The target was RsfS, a ribosomal silencing factor from Alphaproteobacteria. Its site spanned several strands and the neighboring helices and loops, and the binder was an antibody Fv.

Target sequence: MEDTVLSNSAQAVSVGSAPSAPGHSTADNARSDQTLARVLSSLSDDKAEDIVSIDLRGRTEMADFMVIASGRSSRQVGSMAEKLIERLKQELGVPCKVEGKDQGDWVLIDAGDAIVHLFRPEVREFYQLEKMWQTPDATTR

Starting Fv: VH: QVQLQESGPGLVKPSETLSLTCTVSGFFQPLGFRHWVRQAPGKGLEWLGVIFGNFFTSYNTPFTSRLTISVDTSKNQFSLKLSSVTAADTAVYYCARDYSPRSFHWGQGTLVTVSS VL: EIVLTQSPDFQSVTPKEKVTITCRASQSVKSFLHWYQQKPDQSPKLLIKHASELASGIPSRFSGSGSGTDFTLTINSLEAEDAATYYCQQHQGFPWTFGQGTKLEIK

All structures and outcomes here were computed, and none was measured. Binder residues are marked HC (heavy chain) or LC (light chain), and numbering runs sequentially along each chain, not by an antibody scheme. Each candidate was compared with its parent, the best design up to that point.

The first candidate combined HC F28Y and HC L31F in CDR-H1. HC F28 had rested on target K97, and HC L31 on target M62 and I115. The variant was predicted to bind more tightly than the starting design and became the parent. HC Y28 made no steady contact, HC F31 kept both partners, and HC Y99 gained target L108. The larger ring at HC 31 may have filled the hydrophobic patch better, though neither substitution was tested alone.

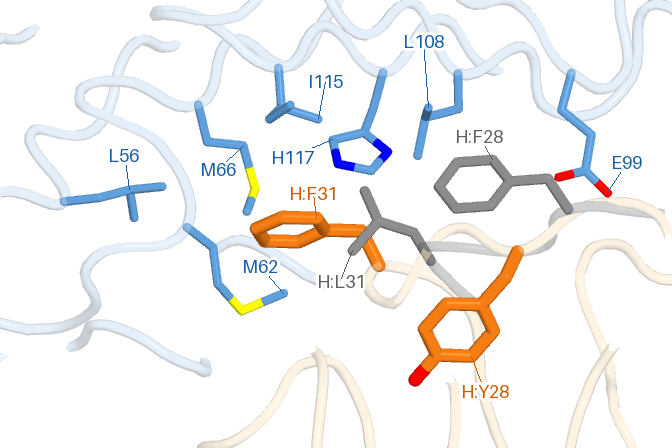
HC L31F and HC F28Y with target M62, E99 and I115, showing old side chains in gray, new ones in orange and target residues in blue. Throughout, dashed lines are the polar contacts of just the one model drawn; the text counts only contacts that most of the models share.

Next came HC D98E and HC P101N in CDR-H3. The aspartate had hydrogen-bonded to target Y127, and the proline had lain against target V123 and Y127. With both made, binding was expected to be comparable, and the parent stayed. In a shifted pose, HC E98 kept the hydrogen bond and leaned on that tyrosine, HC N101 only grazed it, and HC Y99 lost target L108. Gains and losses may have canceled.

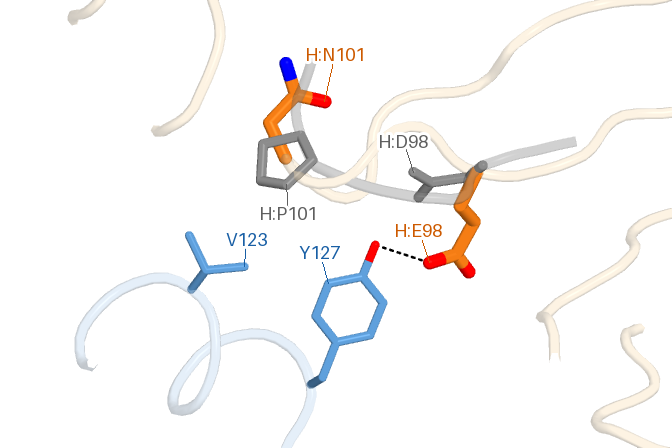
HC P101N and HC D98E with target V123 and Y127.

HC F27R and HC Y99V replaced two rings that touched target E99. The tyrosine had also contacted target L108 and hydrogen-bonded to its backbone. With these substitutions the modelled complex was less stable, and they were dropped. No reliable pose emerged, so lost aromatic packing was only a possible cause.

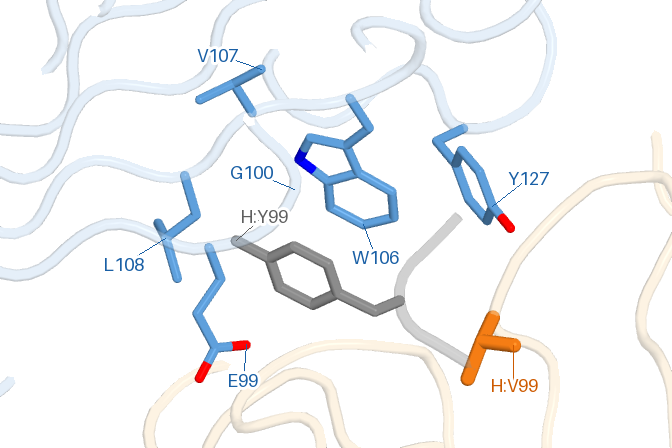
HC Y99V with target E99, W106 and L108.

HC Y99K was paired with HC P101W, changing the tyrosine on target E99 and L108 and the proline on target V123 and Y127. Applied to the parent, the pair disfavored predicted binding and was not kept. The pose moved: HC K99 hydrogen-bonded to the backbone of target E99 and W106, while HC W101 met target D105, E122 and V123 and bonded through its backbone to Y127. The new contacts did not explain the decline, though the bulky tryptophan may have forced a poorer fit.

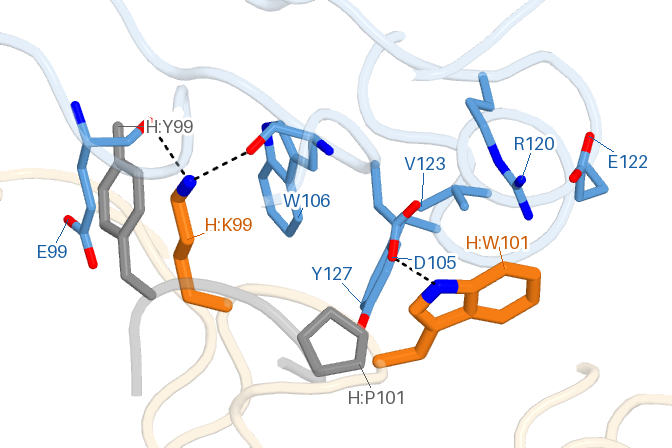
HC Y99K and HC P101W with target E99, W106, V123 and Y127.

Another candidate carried HC F27V and HC F33S. HC F27 had touched target E99, while HC F33 had sat among target W106, Y127, L129 and M132. The computed outcome was a strongly destabilized complex, and the parent stood. The binder could not be placed with confidence. Serine would probably leave that hydrophobic cluster uncovered, although the valine may also have contributed.

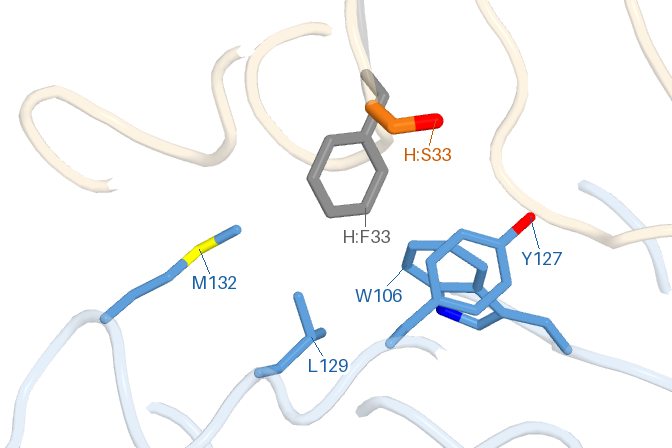
HC F33S with target W106, Y127, L129 and M132.

HC G32L and HC F56Y altered a CDR-H1 glycine with no steady contact and a CDR-H2 ring on target M132. In the predictions they appeared to boost binding, and both were carried forward. HC L32 reached target W106 and L108, and HC Y56 stayed on target M132. HC F31 gained target A63 and HC F52 gained target M66, while HC F33 lost target W106. The leucine's added nonpolar contact was a plausible cause, but was not isolated.

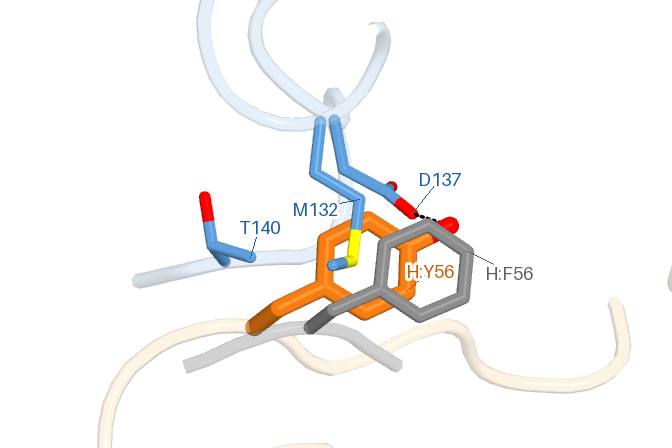
HC F56Y with target M132, D137 and T140.

HC Y56H and HC S100R followed. The tyrosine had lain on target M132, and the serine had only brushed target D105, W106 and Y127. This variant was predicted to bind far less tightly than the parent and was discarded. Its pose was unresolved. Arginine may have been too large for the serine's place, and histidine would offer methionine a more polar partner.

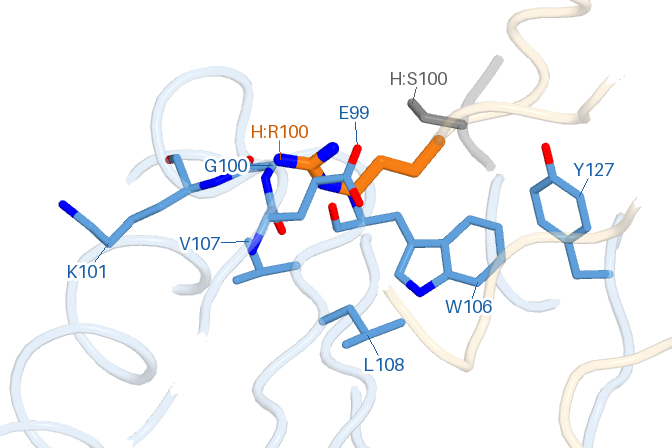
HC S100R, laid onto the parent's pose, with target E99, W106 and Y127.

HC F27Y and HC L32D changed the ring on target K97 and E99 and the leucine on target W106 and L108. With these made, binding was expected to be poorer, so neither was retained. HC Y27 touched only target E99, and HC D32 had no lasting contact, although HC F33 regained target W106. A carboxylate probably suited that nonpolar surface less well than leucine had.

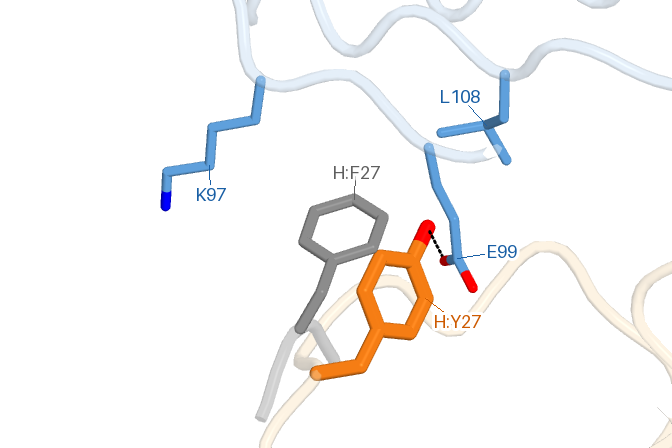
HC F27Y with target K97, E99 and L108.

The next pair was HC F55V and HC Y99D. The phenylalanine had contacted target T60 and W133. The tyrosine had lain along target E99, G100 and W106, hydrogen-bonding to the backbone of E99 and W106. Once the binder acquired both substitutions, the modelled complex was less stable, and the parent remained. HC V55 kept only target W133, and HC D99 sat close to the like charge of target E99. HC F31 traded target A63 for M66, and LC H50 gained target F126. Reduced packing and repulsion could both have mattered.

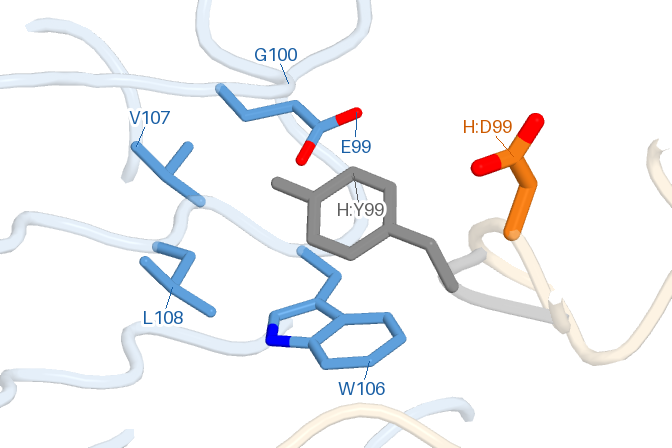
HC Y99D with target E99, G100 and W106.

HC N54G, HC F55N and LC K30V were made together. HC N54 had hydrogen-bonded to target T60 and touched M62, HC F55 had rested on target T60 and W133, and LC K30 had formed a salt bridge with target E125. Applied to the parent, the set strongly disfavored predicted binding and was dropped. Without a trustworthy pose, the loss could not be apportioned among the hydrogen bond, ring and charge pair.

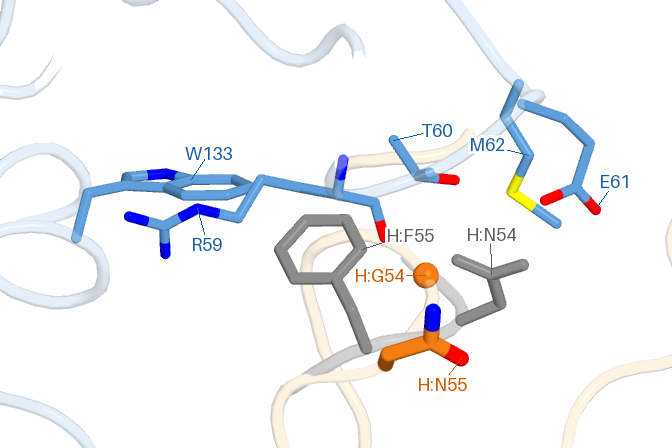
HC F55N and HC N54G, laid onto the parent's pose, with target T60, M62 and W133.

HC F31T came with LC Q92L. The ring had nestled among target L56, M62, A63 and I115, whereas the glutamine had scarcely reached target F126. The result was a large computed destabilization, and neither was kept. No dependable binding geometry was found. Small, polar threonine probably could not fill the hydrophobic patch, though a cost from the LC substitution was not excluded.

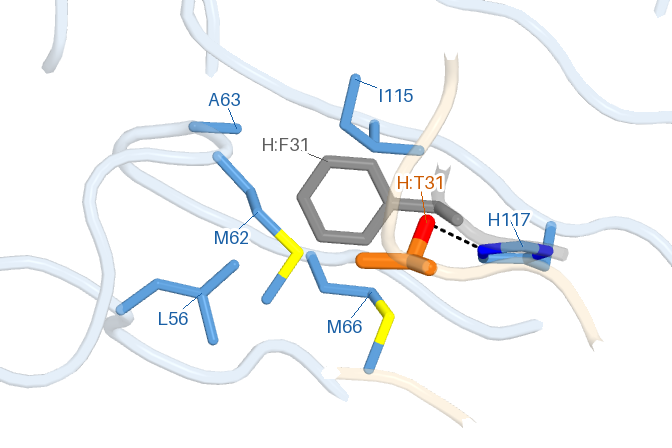
HC F31T with target L56, M62, A63 and I115.

Another candidate joined HC S58D, HC Y99D and HC S100T. HC S58 had made no steady contact, HC Y99 had engaged target E99, G100 and W106, and HC S100 had skimmed target D105, W106 and Y127. The combination appeared neutral in the predictions, leaving the parent in place. HC D58 found no partner. HC D99 again lay near target E99, but its backbone hydrogen-bonded to target Y127, and HC T100 settled against target E99, W106 and L108. These contacts may have compensated for the missing tyrosine.

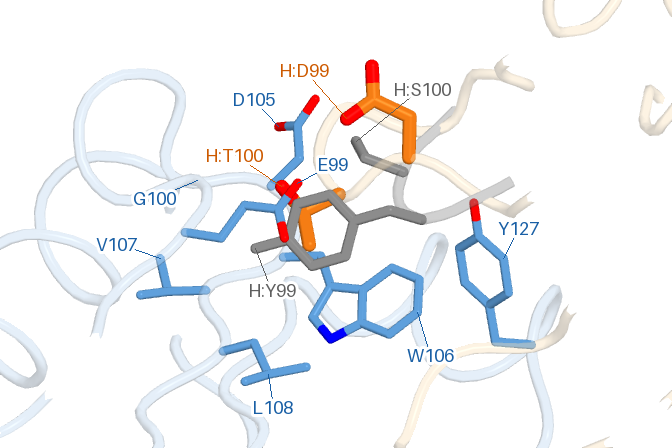
HC Y99D and HC S100T with target E99, W106, L108 and Y127.

HC P30E and HC Y99R replaced a proline on target M62 and the tyrosine along target E99, G100 and W106. The variant was predicted to bind far less tightly than the parent and was set aside. Its placement was too uncertain to show why. Any attraction between arginine and target E99 was perhaps outweighed by lost packing or a less rigid CDR-H1.

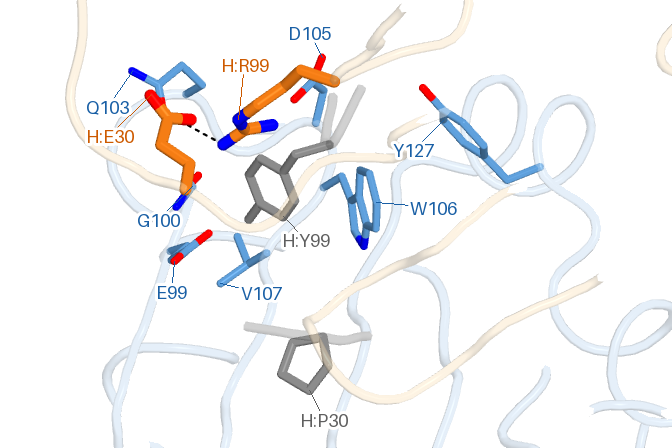
HC Y99R and HC P30E with target E99, D105 and W106.

HC N54D, HC S58D and LC F32Y were then combined. HC N54 had hydrogen-bonded to target T60 and touched M62, HC S58 had lacked a steady partner, and LC F32 had rested on target F126. With all three made, binding was expected to be better, and the candidate became the parent. Each position kept the same partners, or lack of them, so the contacts did not explain the gain. Attraction between HC D54 and nearby target R59 was conceivable, but no salt bridge appeared.

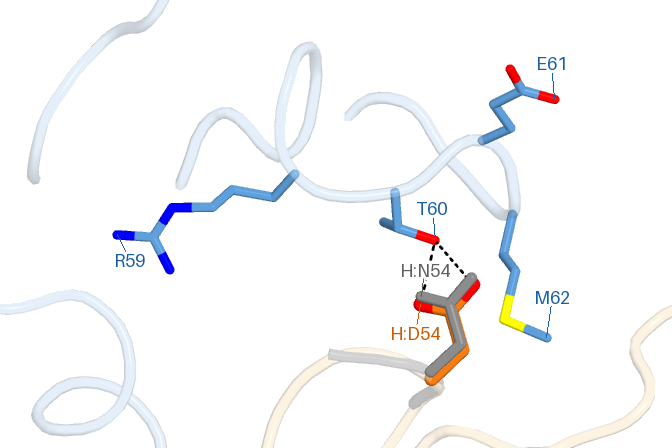
HC N54D with target R59, T60 and M62.

That candidate was the best overall, carrying HC F28Y, L31F, G32L, N54D, F56Y and S58D, plus LC F32Y. Its predicted binding was far better than that of the starting design, and its interface was modelled with moderate confidence.

Final Fv: VH: QVQLQESGPGLVKPSETLSLTCTVSGFYQPFLFRHWVRQAPGKGLEWLGVIFGDFYTDYNTPFTSRLTISVDTSKNQFSLKLSSVTAADTAVYYCARDYSPRSFHWGQGTLVTVSS VL: EIVLTQSPDFQSVTPKEKVTITCRASQSVKSYLHWYQQKPDQSPKLLIKHASELASGIPSRFSGSGSGTDFTLTINSLEAEDAATYYCQQHQGFPWTFGQGTKLEIK

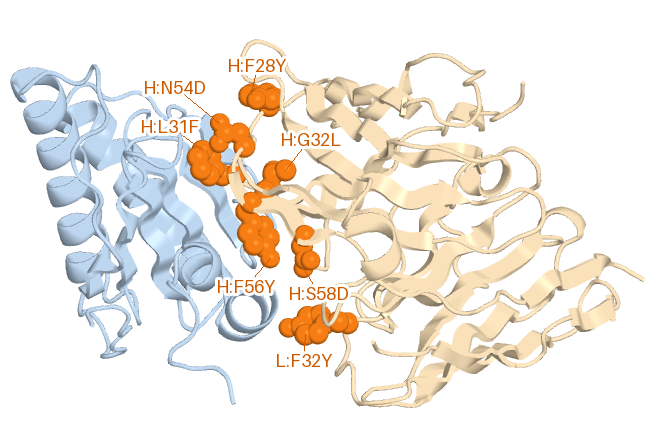
The whole final complex, with the target in pale blue, the binder in pale orange and side chains that differ from the start as orange spheres.

The predictions favored a largely hydrophobic interface carried by the HC loops. They preferred phenylalanine at HC 31 against target L56, M62, A63 and I115, leucine at HC 32 over target L108, and a ring at HC 33 among target W106, Y127, L129 and M132. Aromatics at HC 52, 55 and 56 covered the area around target M132 and W133, with further rings at HC 27 on target K97 and E99 and at LC 32 on target F126. Compact HC P101 fitted against target V123 and Y127. Tyrosine at HC 99 supplied both packing and hydrogen bonds to the target backbone, and was replaced without predicted loss only in the candidate that also carried HC S100T and HC S58D.

Polar contacts completed the site: HC D54 with target T60, HC Q29 with target D110 and HC D98 with target Y127, plus salt bridges from HC R97 and HC R102 to target E99 and D105, respectively. The predictions disfavored candidates that shrank the rings at HC 31, 33 or 55, put an acid at HC 30 or 32, or placed long basic side chains at HC 99 or 100. Because substitutions always came in groups, each preference at a single position remained an inference.